A protein surface built mainly from helices poses a problem of mixed chemistry. At this site on a TetR family transcriptional regulator from Enterobacterales, leucines and alanines lie among acidic, basic and amide side chains, and a binder must accommodate all of them while competing with water. The changes in binding described here, like the structures, are computational predictions and have not been measured in the laboratory.

The target sequence is: MSTHDSLIELTDTLIQQNGYQGFSYADLADGLGIRKASIHYHFQTKTDLGLAYCEYKEASLLKLEAALLQLPPGKDRLQGYMDAFLKCADSGQMCGIHAMLSDSALFEEPLQKATSRLAQTDLRILTDVLVSGRESGELAFTAEPADVAIIIGSAIKGALMLNRIPPHDACSRTMSALIQLLSRP

The starting minibinder, of 64 residues, is: MTEEERLEKRLADLQADRAAVKALVDAAGDPNGPTTPSNHWEISRLDDKIIYTKVELKAVRLAQ

In silico complex, binder last:
Amino acid sequence: MSTHDSLIELTDTLIQQNGYQGFSYADLADGLGIRKASIHYHFQTKTDLGLAYCEYKEASLLKLEAALLQLPPGKDRLQGYMDAFLKCADSGQMCGIHAMLSDSALFEEPLQKATSRLAQTDLRILTDVLVSGRESGELAFTAEPADVAIIIGSAIKGALMLNRIPPHDACSRTMSALIQLLSRP
Amino acid sequence: MTEEERLEKRLADLQADRAAVKALVDAAGDPNGPTTPSNHWEISRLDDKIIYTKVELKAVRLAQ
Repeated sequence: MSTHDSLIELTDTLIQQNGYQGFSYADLADGLGIRKASIHYHFQTKTDLGLAYCEYKEASLLKLEAALLQLPPGKDRLQGYMDAFLKCADSGQMCGIHAMLSDSALFEEPLQKATSRLAQTDLRILTDVLVSGRESGELAFTAEPADVAIIIGSAIKGALMLNRIPPHDACSRTMSALIQLLSRP
Repeated sequence: MTEEERLEKRLADLQADRAAVKALVDAAGDPNGPTTPSNHWEISRLDDKIIYTKVELKAVRLAQ
């Protein structure tokens, strides 16, 4: 794996742990055992790193979408989507996209736009899961799929934060409840 | 070995690797300590592989 790619992957971990504003190039240098000058060679500014991170995260979302399409529409796709976002619950991490949105008022305009596009791609993927799930008869709901996607996306991102409090089960309870609420009786 | 058996073995191996790294994180005592970001990075890489392996395994089982 290249140094460039390793920097972006470690950045994803640090954003999910501490938020975009919560890490520095010193943290990246320590994590990879390299000098800060090597980081500046790849990413001259933190905005440059942030833009590369948004591209990386969007590619990850598109890869997830392709994987979900290998499953039957309905509960399996919804479960797969939620699993991908809740995988880090036992580490106290937050959603990387939510962490970027949380800091986005502080970003330069290109990073604000890239963050917005990333969040829109995430919402589109979840909307498509809900559309196909309702069309297949496996999921049942009357509200617009895009509005249900906002509810689910909000619930998942909030559950990661609530999972930090004992007994650390907000994520599992949220996922189970969402599947139950959207299942045909 | 069938495709299903190959994927089952791959999944079990990935889960064992993840458990080993998680034990290192838990033993460190500080979720934000100096070595903790590298270990959380490795957990994240393993979790990605686990998720895609689980999806592929489920797809293989459903195709039978």

The binder's second helix supplies most of the interface, while Arg18 and Lys22 of its first helix reach the target's Asp90. Each design is made from, and compared with, the best so far, called the template.

The first design makes the replacement H40L in the second helix, where His40 hydrogen-bonds to the target's Gln17 and lies against Gln17 and Ser91. Swap in leucine and the predicted binding ends up far stronger, so this design becomes the template. Leu40 simply rests on Gln17. A nonpolar side chain probably costs less to withdraw from water, which may outweigh the lost hydrogen bond.

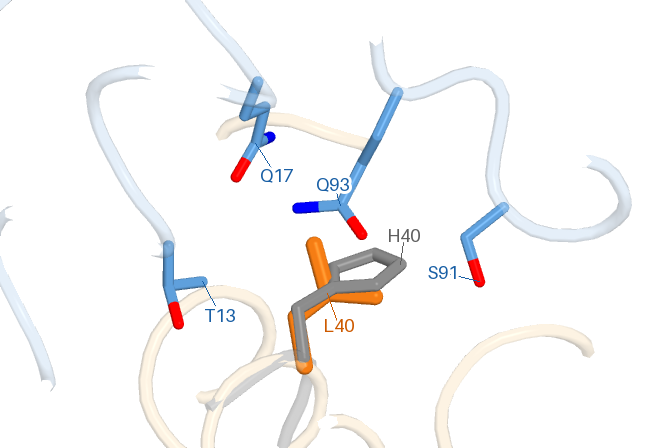
H40L is shown with the old side chain in gray, the new one in orange, and target residues Thr13, Gln17, Ser91 and Gln93 in blue. Dashes in these pictures mark polar contacts in a single prediction; some don't hold up in repeat predictions, and the text doesn't count them.

Near the end of the same helix, A59V replaces an alanine that only grazes the target's Gln70 and Leu71. The binder bearing it is predicted to outperform the template, and the replacement is carried forward. Val59 settles against Gln70, suggesting that its extra methyl groups close a small gap.

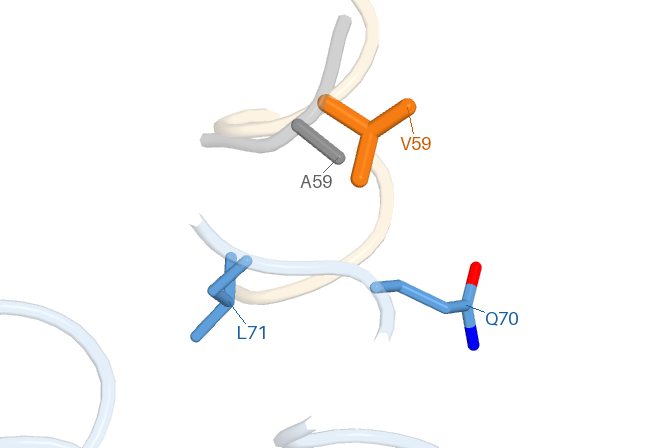
A59V is shown beside target residues Gln70 and Leu71.

Y52F removes the hydroxyl from the binder's Tyr52, which contacts the target's Lys63, Leu64 and Ala67 and hydrogen-bonds to the Leu64 backbone. According to the structural model, binding is essentially unaffected, and the template stands. Phe52 touches the same residues, so the ring appears to matter more than the hydrogen bond.

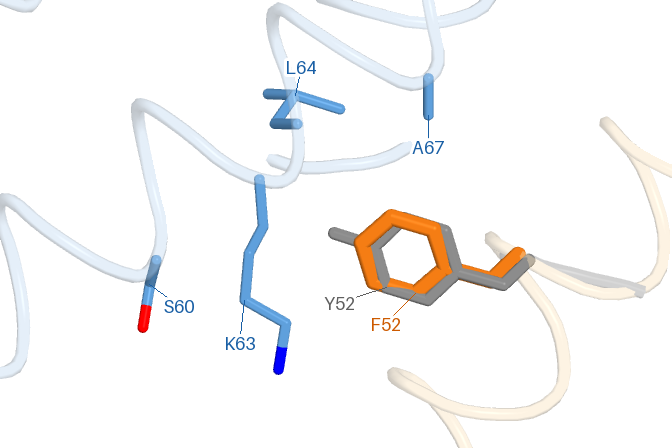
Y52F is shown with target residues Ser60, Lys63, Leu64 and Ala67.

L40N puts an amide in place of the binder leucine that rests on the target's Gln17. With it installed, the design is expected to prove an inferior binder, and leucine stays. Asn40 touches and hydrogen-bonds to Gln17, while the backbone of the binder's Pro31 loses its own bond to that residue. Histidine and asparagine both bond to Gln17 and both trail leucine, which suggests that polarity here does not repay its desolvation.

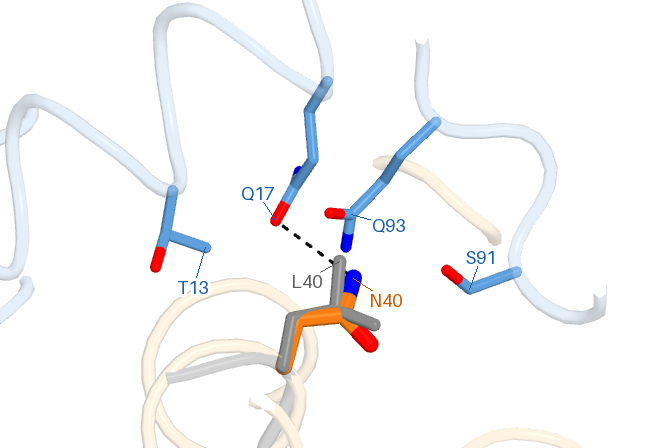
L40N is shown with target residues Thr13, Gln17, Ser91 and Gln93.

The next design combines K54E and V59L in the second helix, where Lys54 has no persistent target contact and Val59 meets the target's Gln70. In predicted standing, the pair falls far below the template and is set aside. Glu54 forms a salt bridge with the target's Lys87 but also approaches its Asp83, and Leu59 reaches its Gln70 and Leu71. The binder's Tyr52 and Val55 lose their packing against the target's Leu64 and Ala67, respectively. Charge repulsion, crowding by the leucine, or both could be responsible.

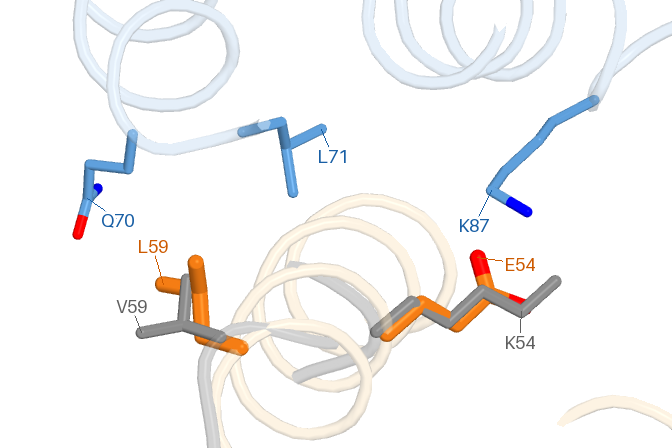
K54E and V59L are shown with target residues Gln70, Leu71 and Lys87.

P37A and K58G alter opposite ends of the second helix. Pro37 lies on the target's Leu14, while Lys58 lies along its Leu71 and forms a salt bridge with its Asp76. Swap in both and the modelled binder ends up far weaker, so neither is kept. The binder cannot be placed reliably, leaving no new contacts to interpret. Glycine removes the salt bridge and may loosen the helix, but its effect cannot be separated from that of the alanine.

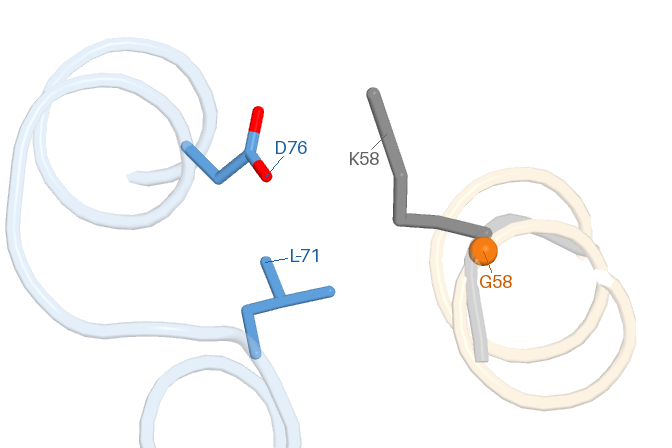
K58G, laid onto the earlier design's pose, is shown with target residues Leu71 and Asp76.

Y52D exchanges the binder ring that covers the target's Lys63, Leu64 and Ala67 for a short acid. The binder bearing it is predicted to underperform the template by a wide margin and is discarded. No dependable binding geometry emerges. Since phenylalanine is tolerated, the likely cause is loss of the ring, the cost of placing a charge against nonpolar atoms, or both.

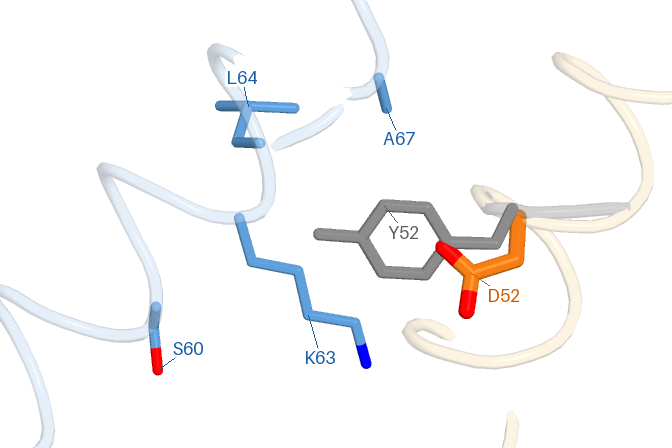
Y52D, laid onto the earlier design's pose, is shown with target residues Ser60, Lys63, Leu64 and Ala67.

In the binder's loop, P31Y replaces the proline whose backbone hydrogen-bonds to the target's Gln17. According to the model, this decreases binding, and proline is retained. Tyr31 instead leans on the target's Arg164, a contact that apparently fails to offset the loss of the backbone bond or of proline's rigidity.

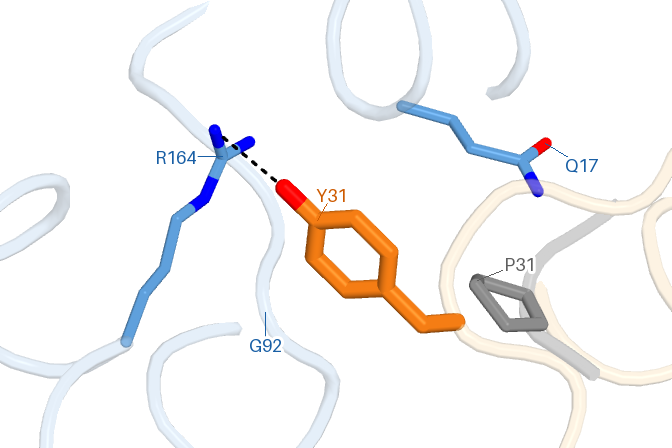
P31Y is shown with target residues Gln17, Gly92 and Arg164.

D47N neutralizes an aspartate midway along the second helix that lies against the target's Lys87. With it installed, the design is expected to be an equivalent binder, and the template is unchanged. Asn47 keeps the contact and adds a hydrogen bond to the Lys87 backbone, while the binder's Tyr52 loses its bond and packing to the target's Leu64. These changes may cancel.

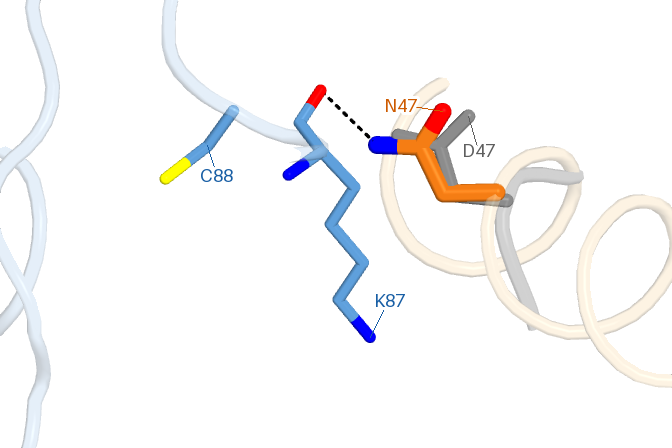
D47N is shown beside target residues Lys87 and Cys88.

W41Y changes the second-helix tryptophan that spans the target's Ser6, Glu9, Leu10, Thr13 and Leu32 and hydrogen-bonds to Glu9. Set against the template, the design is computed to be far poorer, and tryptophan stays. Tyr41 still bonds to and touches Glu9 but reaches none of the others. The breadth of the indole therefore seems to be what this patch requires.

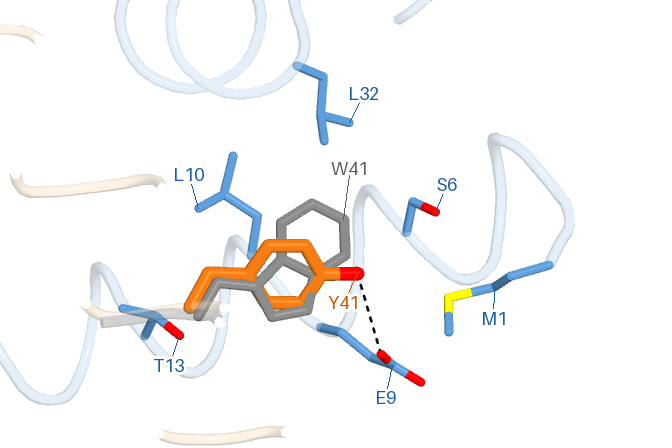
W41Y is shown with target residues Met1, Ser6, Glu9, Leu10, Thr13 and Leu32.

I51F enlarges a second-helix residue that, in the template, contacts the target's Ala84. Swap in phenylalanine and the predicted binding ends up stronger, making this design the template. Phe51 extends across the target's Leu64, Gly80, Asp83 and Ala84. Glycine and alanine probably leave a hollow that suits a flat ring. The gain comes even though the binder's Tyr52 no longer packs against Leu64 and its Arg18 loses a hydrogen bond to the target's Lys87 backbone.

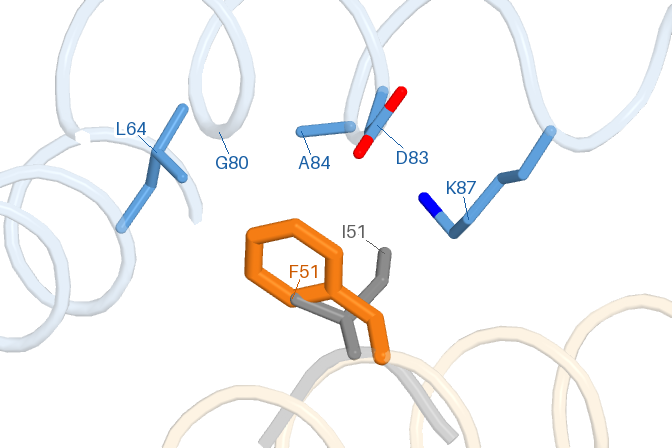
I51F is shown with target residues Leu64, Gly80, Asp83, Ala84 and Lys87.

In the first helix, R18K replaces the arginine that forms a salt bridge with the target's Asp90. The binder bearing it is predicted to perform like the template, which is retained. Lys18 preserves the bridge, so either cation seems adequate. Elsewhere, the binder's Phe51 gains contact with the target's Lys87, while its Lys22, Pro31 and Asp48 lose interactions, with little net effect.

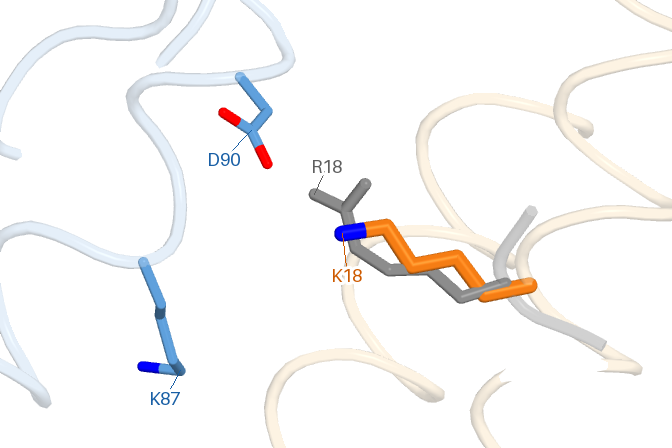
R18K is shown beside target residues Lys87 and Asp90.

Early in the second helix, S38L replaces a serine that just brushes the target's Gly31. According to the model, binding is about the same, and the replacement is not adopted. Leu38 does rest on Gly31, but so small a contact presumably adds little.

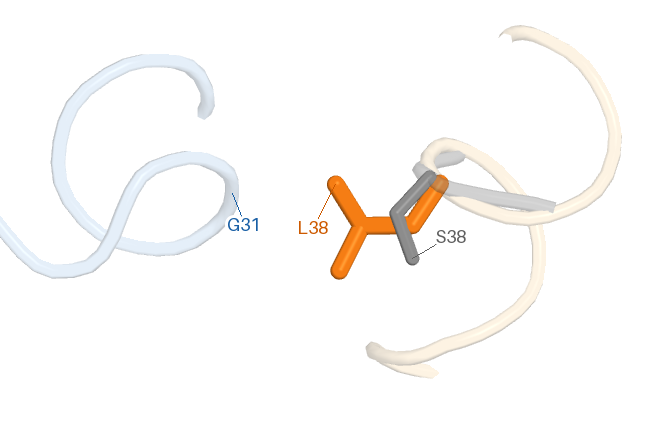
S38L is shown beside target residue Gly31.

The following design pairs S38L with P37I, changing both that serine and the binder proline lying on the target's Leu14. With both installed, it is expected to prove a superior binder, and it becomes the template. Ile37 covers the target's Leu10 as well as Leu14, whereas Leu38 scarcely reaches Gly31. The binder's Asn32 gains a hydrogen bond to the target's Asn18 and its Asp48 a salt bridge to the target's Lys87, though its Leu40 leaves Gln17. Because S38L alone is neutral, hydrophobic packing by Ile37 is the likelier cause, but the two replacements may cooperate.

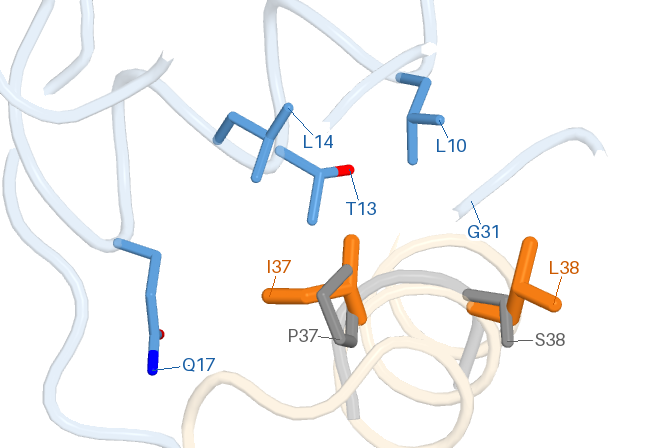
P37I and S38L are shown with target residues Leu10, Thr13, Leu14, Gln17 and Gly31.

Y52F recurs on this template, where Tyr52 touches the target's Lys63 and Ala67 and bonds to its Leu64 backbone. In predicted standing the design matches the template, and tyrosine remains. Phe52 keeps both packing contacts, again implying that the hydroxyl is dispensable.

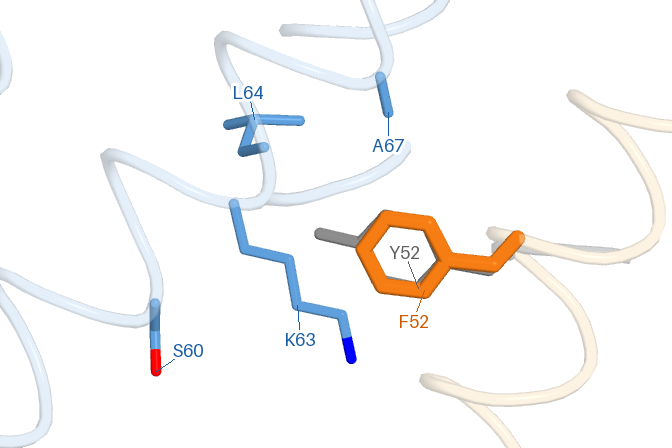
Y52F is shown among target residues Ser60, Lys63, Leu64 and Ala67.

R45K changes a second-helix arginine in marginal contact with the target's Met1 and Glu9. Swap in lysine and the modelled design ends up binding much like the template, which is kept. Lys45 only skims Glu9, and the binder's Leu38 settles on the target's Gly31. Position 45 seems too peripheral for this conservative exchange to matter.

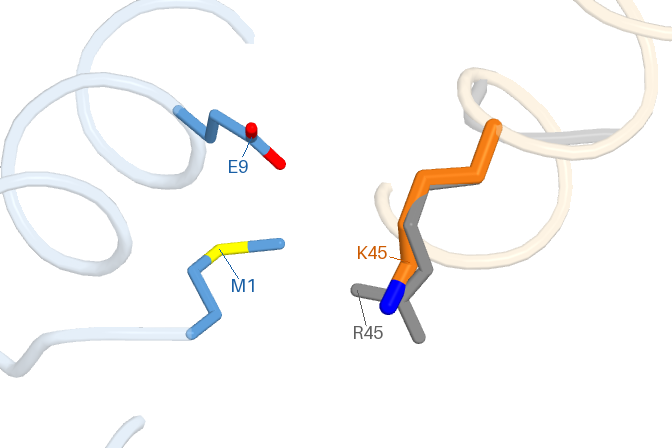
R45K is shown beside target residues Met1 and Glu9.

The best design of the series carries P37I, S38L, H40L, I51F and A59V. It has a confidently modelled interface and is predicted to bind far better than the starting design.

Its sequence is: MTEEERLEKRLADLQADRAAVKALVDAAGDPNGPTTILNLWEISRLDDKIFYTKVELKVVRLAQ

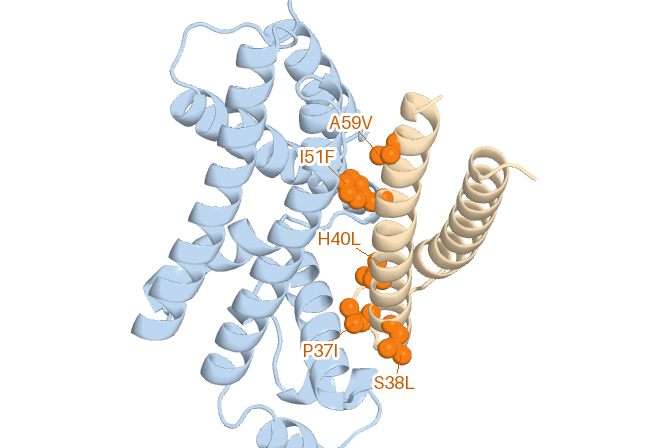
The final complex is shown with the target in pale blue, the binder in pale orange, and the side chains that differ from the start as orange spheres.

For this target, the predictions favor a helix that presents broad, largely nonpolar side chains. On the binder, that means tryptophan at 41, phenylalanine at 51 over the target's Gly80 and Ala84, and tyrosine or phenylalanine at 52. Aliphatic residues flank these rings: leucine at 40, valine at 59, and isoleucine at 37, tested only alongside Leu38. Complementary charges complete the modelled interface, with arginine or lysine at binder position 18 facing the target's Asp90, the binder's Asp48 facing the target's Lys63 and Lys87, and its Lys58 facing the target's Asp76.

The predictions disfavor, on the binder, a smaller ring at 41, an acid at 52, histidine or asparagine at 40, and tyrosine in place of Pro31. They also disfavor K54E with V59L and P37A with K58G, each judged only as a pair. Overall, they reward well-fitted nonpolar packing more than an additional side-chain hydrogen bond.